The target is the minor tail protein from Caudoviricetes: MGTSKQFSTTVPIEPDADIEAARWLARESFERTADNRGMKIHDYTETIVPAADIPPKMGEHLPLPIDAYVWYRFTAVGRVDDDLAAWFTAESQHRNEVNAHAKSV

The starting binder is a nanobody, numbered sequentially along its chain: ELQLVESGGGLVQAGGSLTVSCAASGRTSSINAMGWSRQAPGKERELVAVIDNRGGIYYADTVKGRFTISRDNAKNTLYLQMNSLKPEDTAMYYCAALVAGLYIRTYWGQGTQVTVSG

The predicted pose of the binder on its target:
Amino acid sequence: MGTSKQFSTTVPIEPDADIEAARWLARESFERTADNRGMKIHDYTETIVPAADIPPKMGEHLPLPIDAYVWYRFTAVGRVDDDLAAWFTAESQHRNEVNAHAKSV
Amino acid sequence: ELQLVESGGGLVQAGGSLTVSCAASGRTSSINAMGWSRQAPGKERELVAVIDNRGGIYYADTVKGRFTISRDNAKNTLYLQMNSLKPEDTAMYYCAALVAGLYIRTYWGQGTQVTVSG
Repeated sequence: MGTSKQFSTTVPIEPDADIEAARWLARESFERTADNRGMKIHDYTETIVPAADIPPKMGEHLPLPIDAYVWYRFTAVGRVDDDLAAWFTAESQHRNEVNAHAKSV
Repeated sequence: ELQLVESGGGLVQAGGSLTVSCAASGRTSSINAMGWSRQAPGKERELVAVIDNRGGIYYADTVKGRFTISRDNAKNTLYLQMNSLKPEDTAMYYCAALVAGLYIRTYWGQGTQVTVSG
């Protein structure tokens, strides 16, 4: 058994969105990422994060104020090869941020 | 921008079949998932089915085994094949496209009416 780690991501969802579909898509993306890294995940949870608890920096490039969005935090526990998984996670986060920024222009 | 146009709704007898379609145009390469939701009179909108850009599929329990969602990527068209229709399937059916970036945004069509008699 490898080391178990808690993983989470916090996602803003636009008002009037298809919330159930958005939650499903976020979970599918989260599980696929884990599977691609050889992780087995469990103890999956979803929580709504109050807008007041969202760091202002996370809303810096959003077209609406932070409190206009519904913020969902998705959390799971997985077993990972720590060195390789950490590297892939960092690269994926940087690339996603760049791609999202380009799409919004 | 991104536009969605539904078609194929109509009146059908209980036990019958119907296919509704949704044509997407504009910035379709940014779509991460597409789906169908429905709203019956006096009820809240409910998710029916979703397909993501890698082929993952979700169905609501109420339609599982009777409805089939599919997507033709070459035509940017989403389909919902509805079999064994029941009067309780009567609703306005909305196409949705989900774009995931710094935030998740939904684009909605105007809806197509499905009425199941009998």

All the structures and binding outcomes here come from computation rather than measurement.

Our first candidate makes two substitutions in the binder's CDR3, A100→D and R105→M. Predicted affinity is far lower, and no reliable bound structure emerges. R105 forms a salt bridge with target E14 that methionine cannot keep, while A100 just grazes target L25, a greasy neighbour for an aspartate. Either change could be responsible. The starting design stays as the reference, the best design so far, on which each candidate is built.

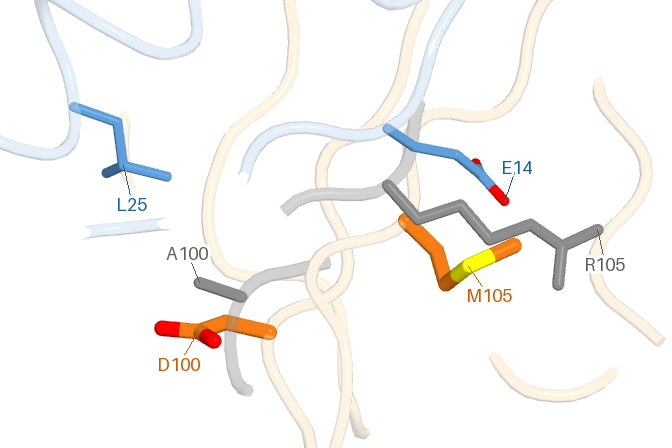
A100→D and R105→M are overlaid on the reference pose near target E14 and L25, with old side chains gray, new ones orange and target residues blue. Throughout, dashed lines are the polar contacts of just the one model drawn; some don't hold up in repeat predictions, and the text doesn't count them.

Next comes G101→P, also in CDR3, which is computed to be unfavorable. Neither residue makes lasting contact with the target, so contacts don't explain this. The loop may need glycine's flexibility.

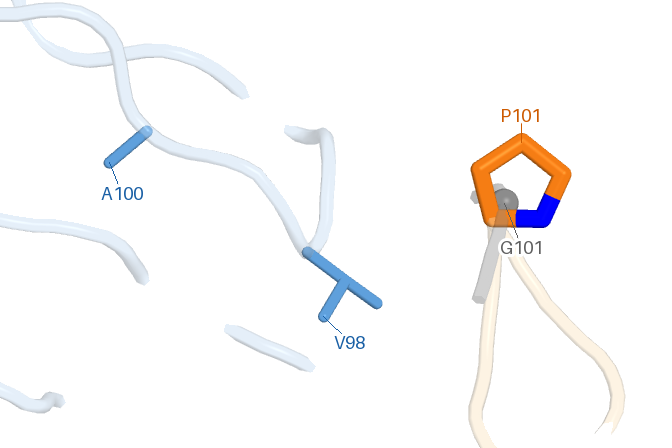
G101→P is shown with target V98 and A100.

Now we pair D52→N in CDR2 with T106→S in CDR3, and the modelled interaction gets stronger. D52 lies against target W24 and forms a salt bridge with target R32, but it is also near the target's negatively charged E28. Asparagine keeps the W24 contact, gives up the salt bridge and hydrogen-bonds to E28, plausibly turning a repulsion into an attraction. Serine at 106 no longer nestles against target D18, though it still bonds to that backbone and touches target A17. We can't divide the credit, and both substitutions enter the reference.

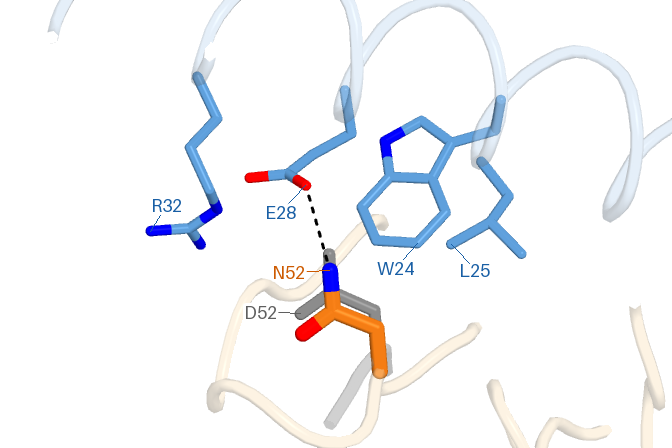
D52→N is shown with target W24, L25, E28 and R32.

With I104→E and S106→T in CDR3, predicted affinity is much lower, and the binder's placement becomes uncertain. I104 sits among the target's hydrophobic V11, I13 and A22. Burying a charge there is the likelier problem, since the starting design accommodates threonine at 106.

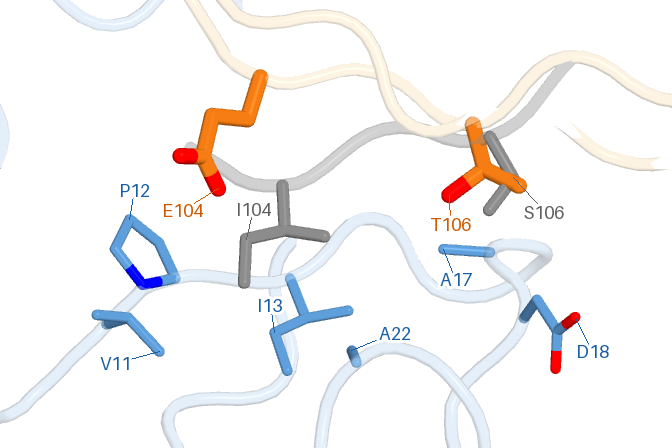
I104→E and S106→T are overlaid on the reference pose with target V11, P12, I13, A17, D18 and A22.

The CDR2 pair N52→V and I57→Y is computed to be strongly unfavorable, leaving no dependable model of the complex. Valine cannot make N52's hydrogen bond to target E28. Tyrosine also adds bulk where I57 only brushes target W24, so both may contribute.

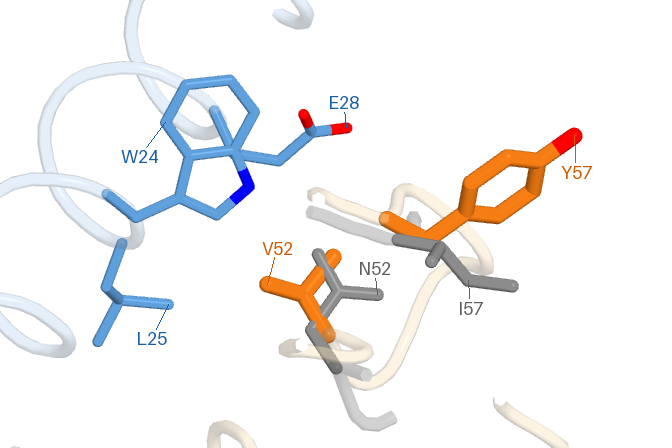
N52→V and I57→Y appear beside target W24, L25 and E28.

What about Y103→I alone, in CDR3? The modelled interaction gets far weaker, and the binder has no settled position. Y103 reaches across target P12, E14, L62, P63 and Y69. A shorter, branched side chain presumably cannot span that surface as the flat ring does.

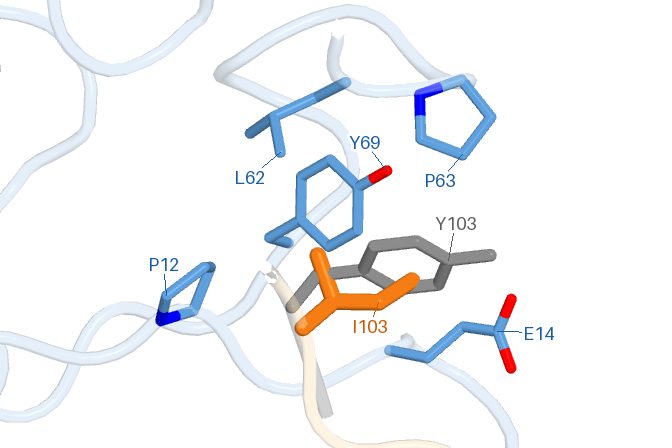
Y103→I is shown among target P12, E14, L62, P63 and Y69.

Our next candidate combines G56→R in CDR2 with L98→W in CDR3, and its predicted affinity is far lower. In the reference, L98 rests against target A22 and L25, while G56 skims target W24. Both replacements are much larger, which suggests crowding, although the new contacts cannot be modelled reliably.

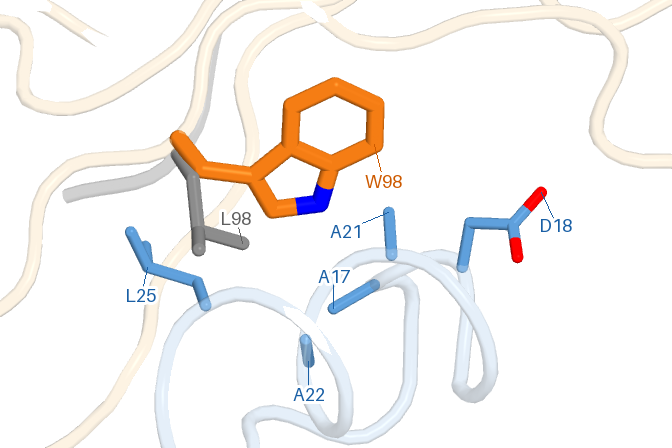
L98→W appears with target A17, D18, A21, A22 and L25.

Together, G101→S and S106→T in CDR3 are computed to be unfavorable. Position 101 still has no stable partner, and threonine regains contact with target D18 while keeping the hydrogen bond to its backbone. The contacts offer no explanation, though the loss of glycine may again matter.

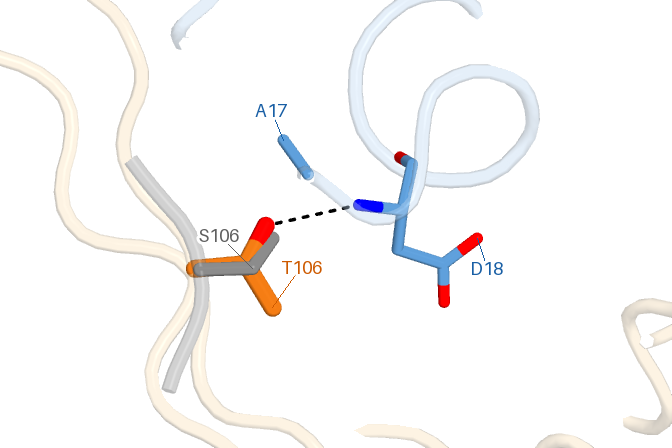
S106→T is shown beside target A17 and D18.

When CDR2 takes N52→M and I57→M, the modelled interaction gets much weaker, with no clear binding geometry. Like valine, methionine at 52 cannot replace the hydrogen bond to target E28. That is a plausible cause, but the change at 57, on the edge of target W24, could share the blame.

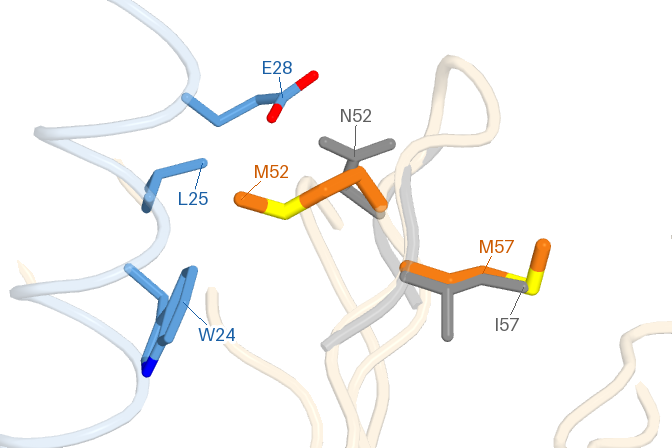
N52→M and I57→M appear with target W24, L25 and E28.

G56→I in CDR2 with L98→G in CDR3 is computed to be highly unfavorable, and the binder cannot be placed with confidence. Glycine removes the side chain that covers target A22 and L25, probably leaving a gap. Isoleucine at 56 may also fit poorly beside target W24.

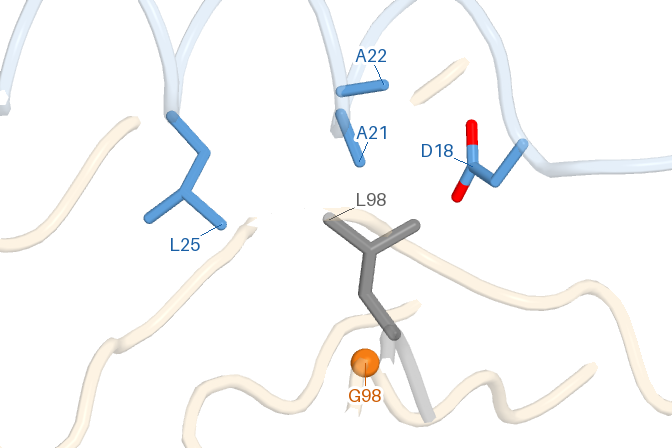
L98→G is overlaid on the reference pose with target D18, A21, A22 and L25.

Now take Y58→I in CDR2 with L98→W in CDR3. Predicted affinity is much lower. Position 58 still touches target W24, while tryptophan at 98 keeps target L25 but trades A22 for D18 and A21. Elsewhere, hydrogen bonds vanish between binder L47, S106 and W108 and target E20, D18 and D16, respectively. The large ring may be levering the surfaces apart, though its effect isn't isolated.

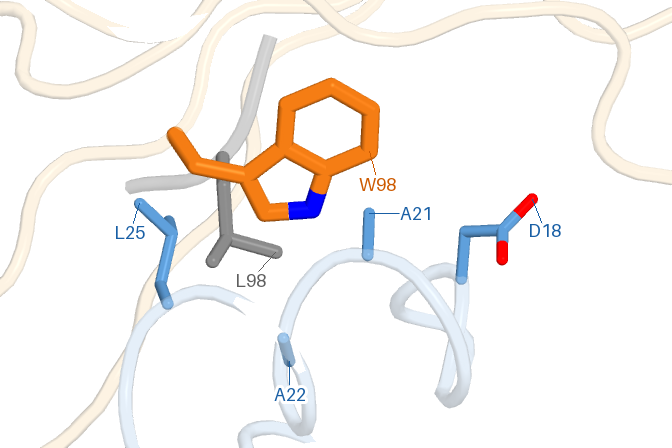
L98→W is shown with target D18, A21, A22 and L25.

Turning to CDR1, A33→N is computed to be favorable. Alanine makes only glancing contact with target L25, and asparagine extends that light touch to target A21 and W24. Meanwhile, binder L47 and V50 lose contact with A21. These small shifts don't clearly explain the gain, but N33 joins the reference.

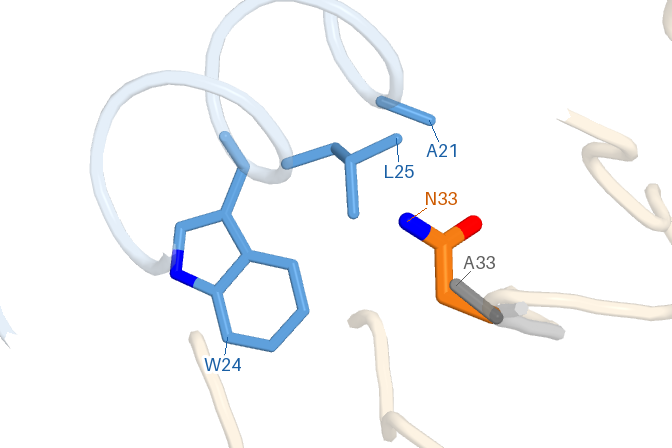
A33→N appears beside target A21, W24 and L25.

With Y58→W in CDR2 and R105→H in CDR3, the modelled interaction gets far weaker, and no trustworthy arrangement is found. Histidine is shorter than arginine and mostly neutral, so it probably forfeits the salt bridge to target E14. A larger ring at 58 might also crowd target W24.

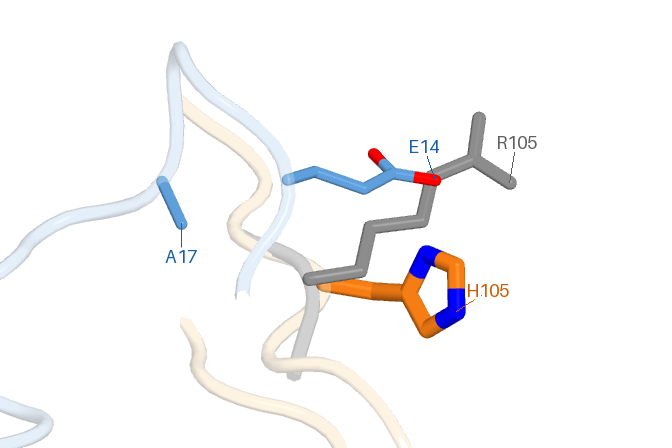
R105→H is overlaid on the reference pose near target E14 and A17.

For G56→N and Y58→K, both in CDR2, predicted affinity is higher. Where glycine hardly reaches target W24, asparagine lies against it and adds a hydrogen bond to target E28. Lysine preserves tyrosine's contact with W24, and its positive charge may suit this acidic stretch of helix. Either could supply the gain, and we carry both into the reference.

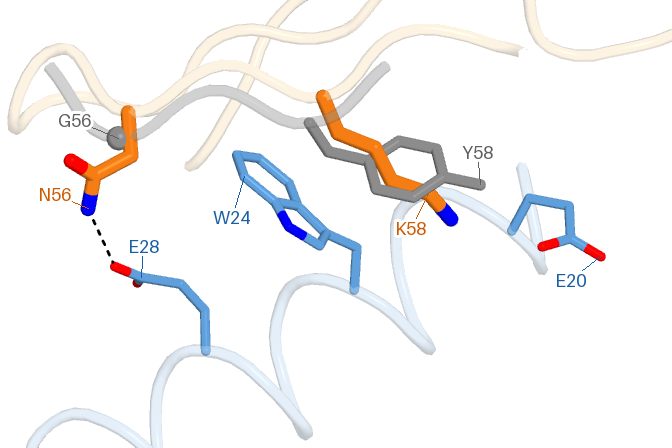
G56→N and Y58→K are shown with target E20, W24 and E28.

The candidate with N52→M in CDR2 and I104→Y in CDR3 is computed to be very unfavorable, and its docking is uncertain. Methionine again removes a hydrogen-bond donor for target E28. Tyrosine may be too large for isoleucine's place among target V11, I13 and A22.

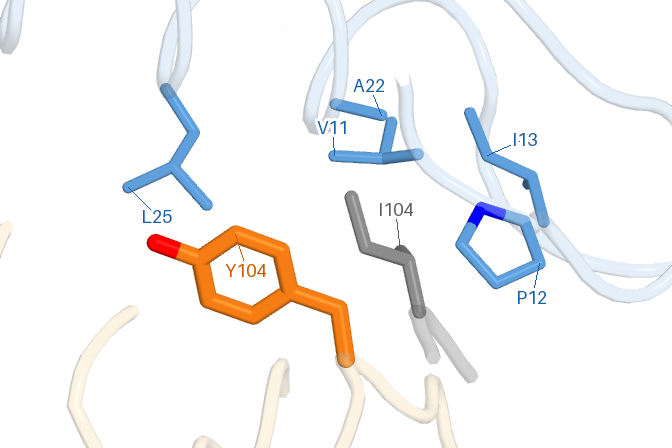
I104→Y is overlaid on the reference pose with target V11, P12, I13, A22 and L25.

Put Y103→I and S106→F into CDR3, and the modelled interaction gets much weaker, with no well-defined complex. Losing the ring that spans the target from P12 to Y69 could suffice, given its earlier effect alone. Phenylalanine also lacks a hydroxyl for the backbone of target D18, but we can't tell what that costs.

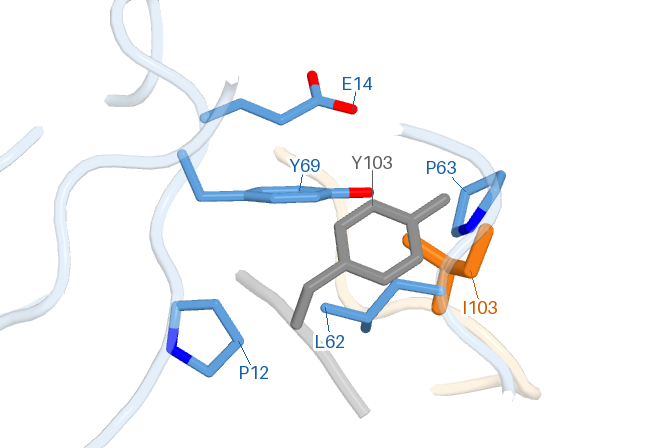
Y103→I is overlaid on the reference pose among target P12, E14, L62, P63 and Y69.

With K58→L in CDR2 and L102→W in CDR3, predicted affinity is lower. Position 58 still meets target W24 and position 102 still meets target H61, so the contacts leave this unexplained. Lost charge or added bulk may be the cause, and the reference stands.

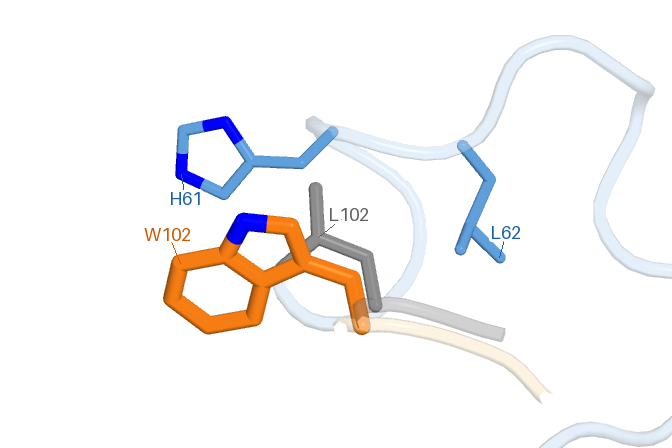
L102→W appears beside target H61 and L62.

The best design overall therefore carries A33→N, D52→N, G56→N, Y58→K and T106→S. Its predicted affinity is far higher than the starting design's, and its interface is modelled with confidence.

Here is its sequence: ELQLVESGGGLVQAGGSLTVSCAASGRTSSINNMGWSRQAPGKERELVAVINNRGNIKYADTVKGRFTISRDNAKNTLYLQMNSLKPEDTAMYYCAALVAGLYIRSYWGQGTQVTVSG

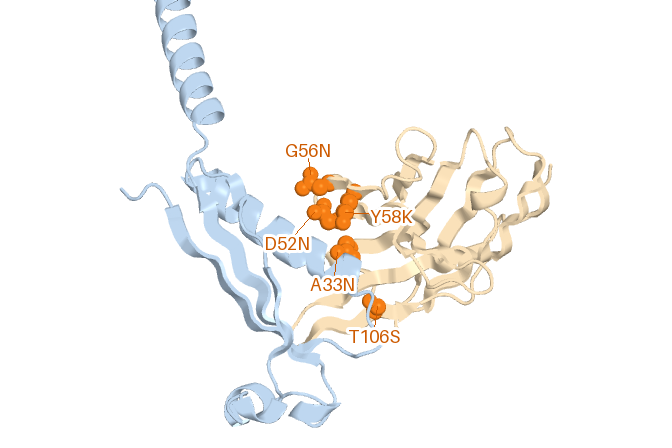
The whole final complex shows the target in pale blue and the binder in pale orange, with side chains that differ from the start as orange spheres.

So what does this target want? In the binder's CDR3, the predictions favor an aromatic ring at 103 and medium-sized hydrophobic side chains at 98 and 104, with the backbone of I104 hydrogen-bonded to target P12 and E14. Around them, they favor glycine at 101, arginine at 105 for target E14, and a small hydroxyl side chain at 106 for the backbone of target D18. Framework W108 adds a bond to the backbone of target D16.

Along the target helix bearing W24 and E28, the predictions favor neutral amides. Binder N52 and N56 both lie against W24 and hydrogen-bond to E28, K58 flanks the same ring, and in the final model binder N33 bonds to the backbone of target A21.

The clearest things to avoid are isoleucine at 103 and proline at 101, each tested alone. Paired substitutions also argue, less directly, against an acidic or hydrophobic residue at 52, charge or extra bulk at 104, a much larger or smaller residue at 98, and giving up the positive charge at 105.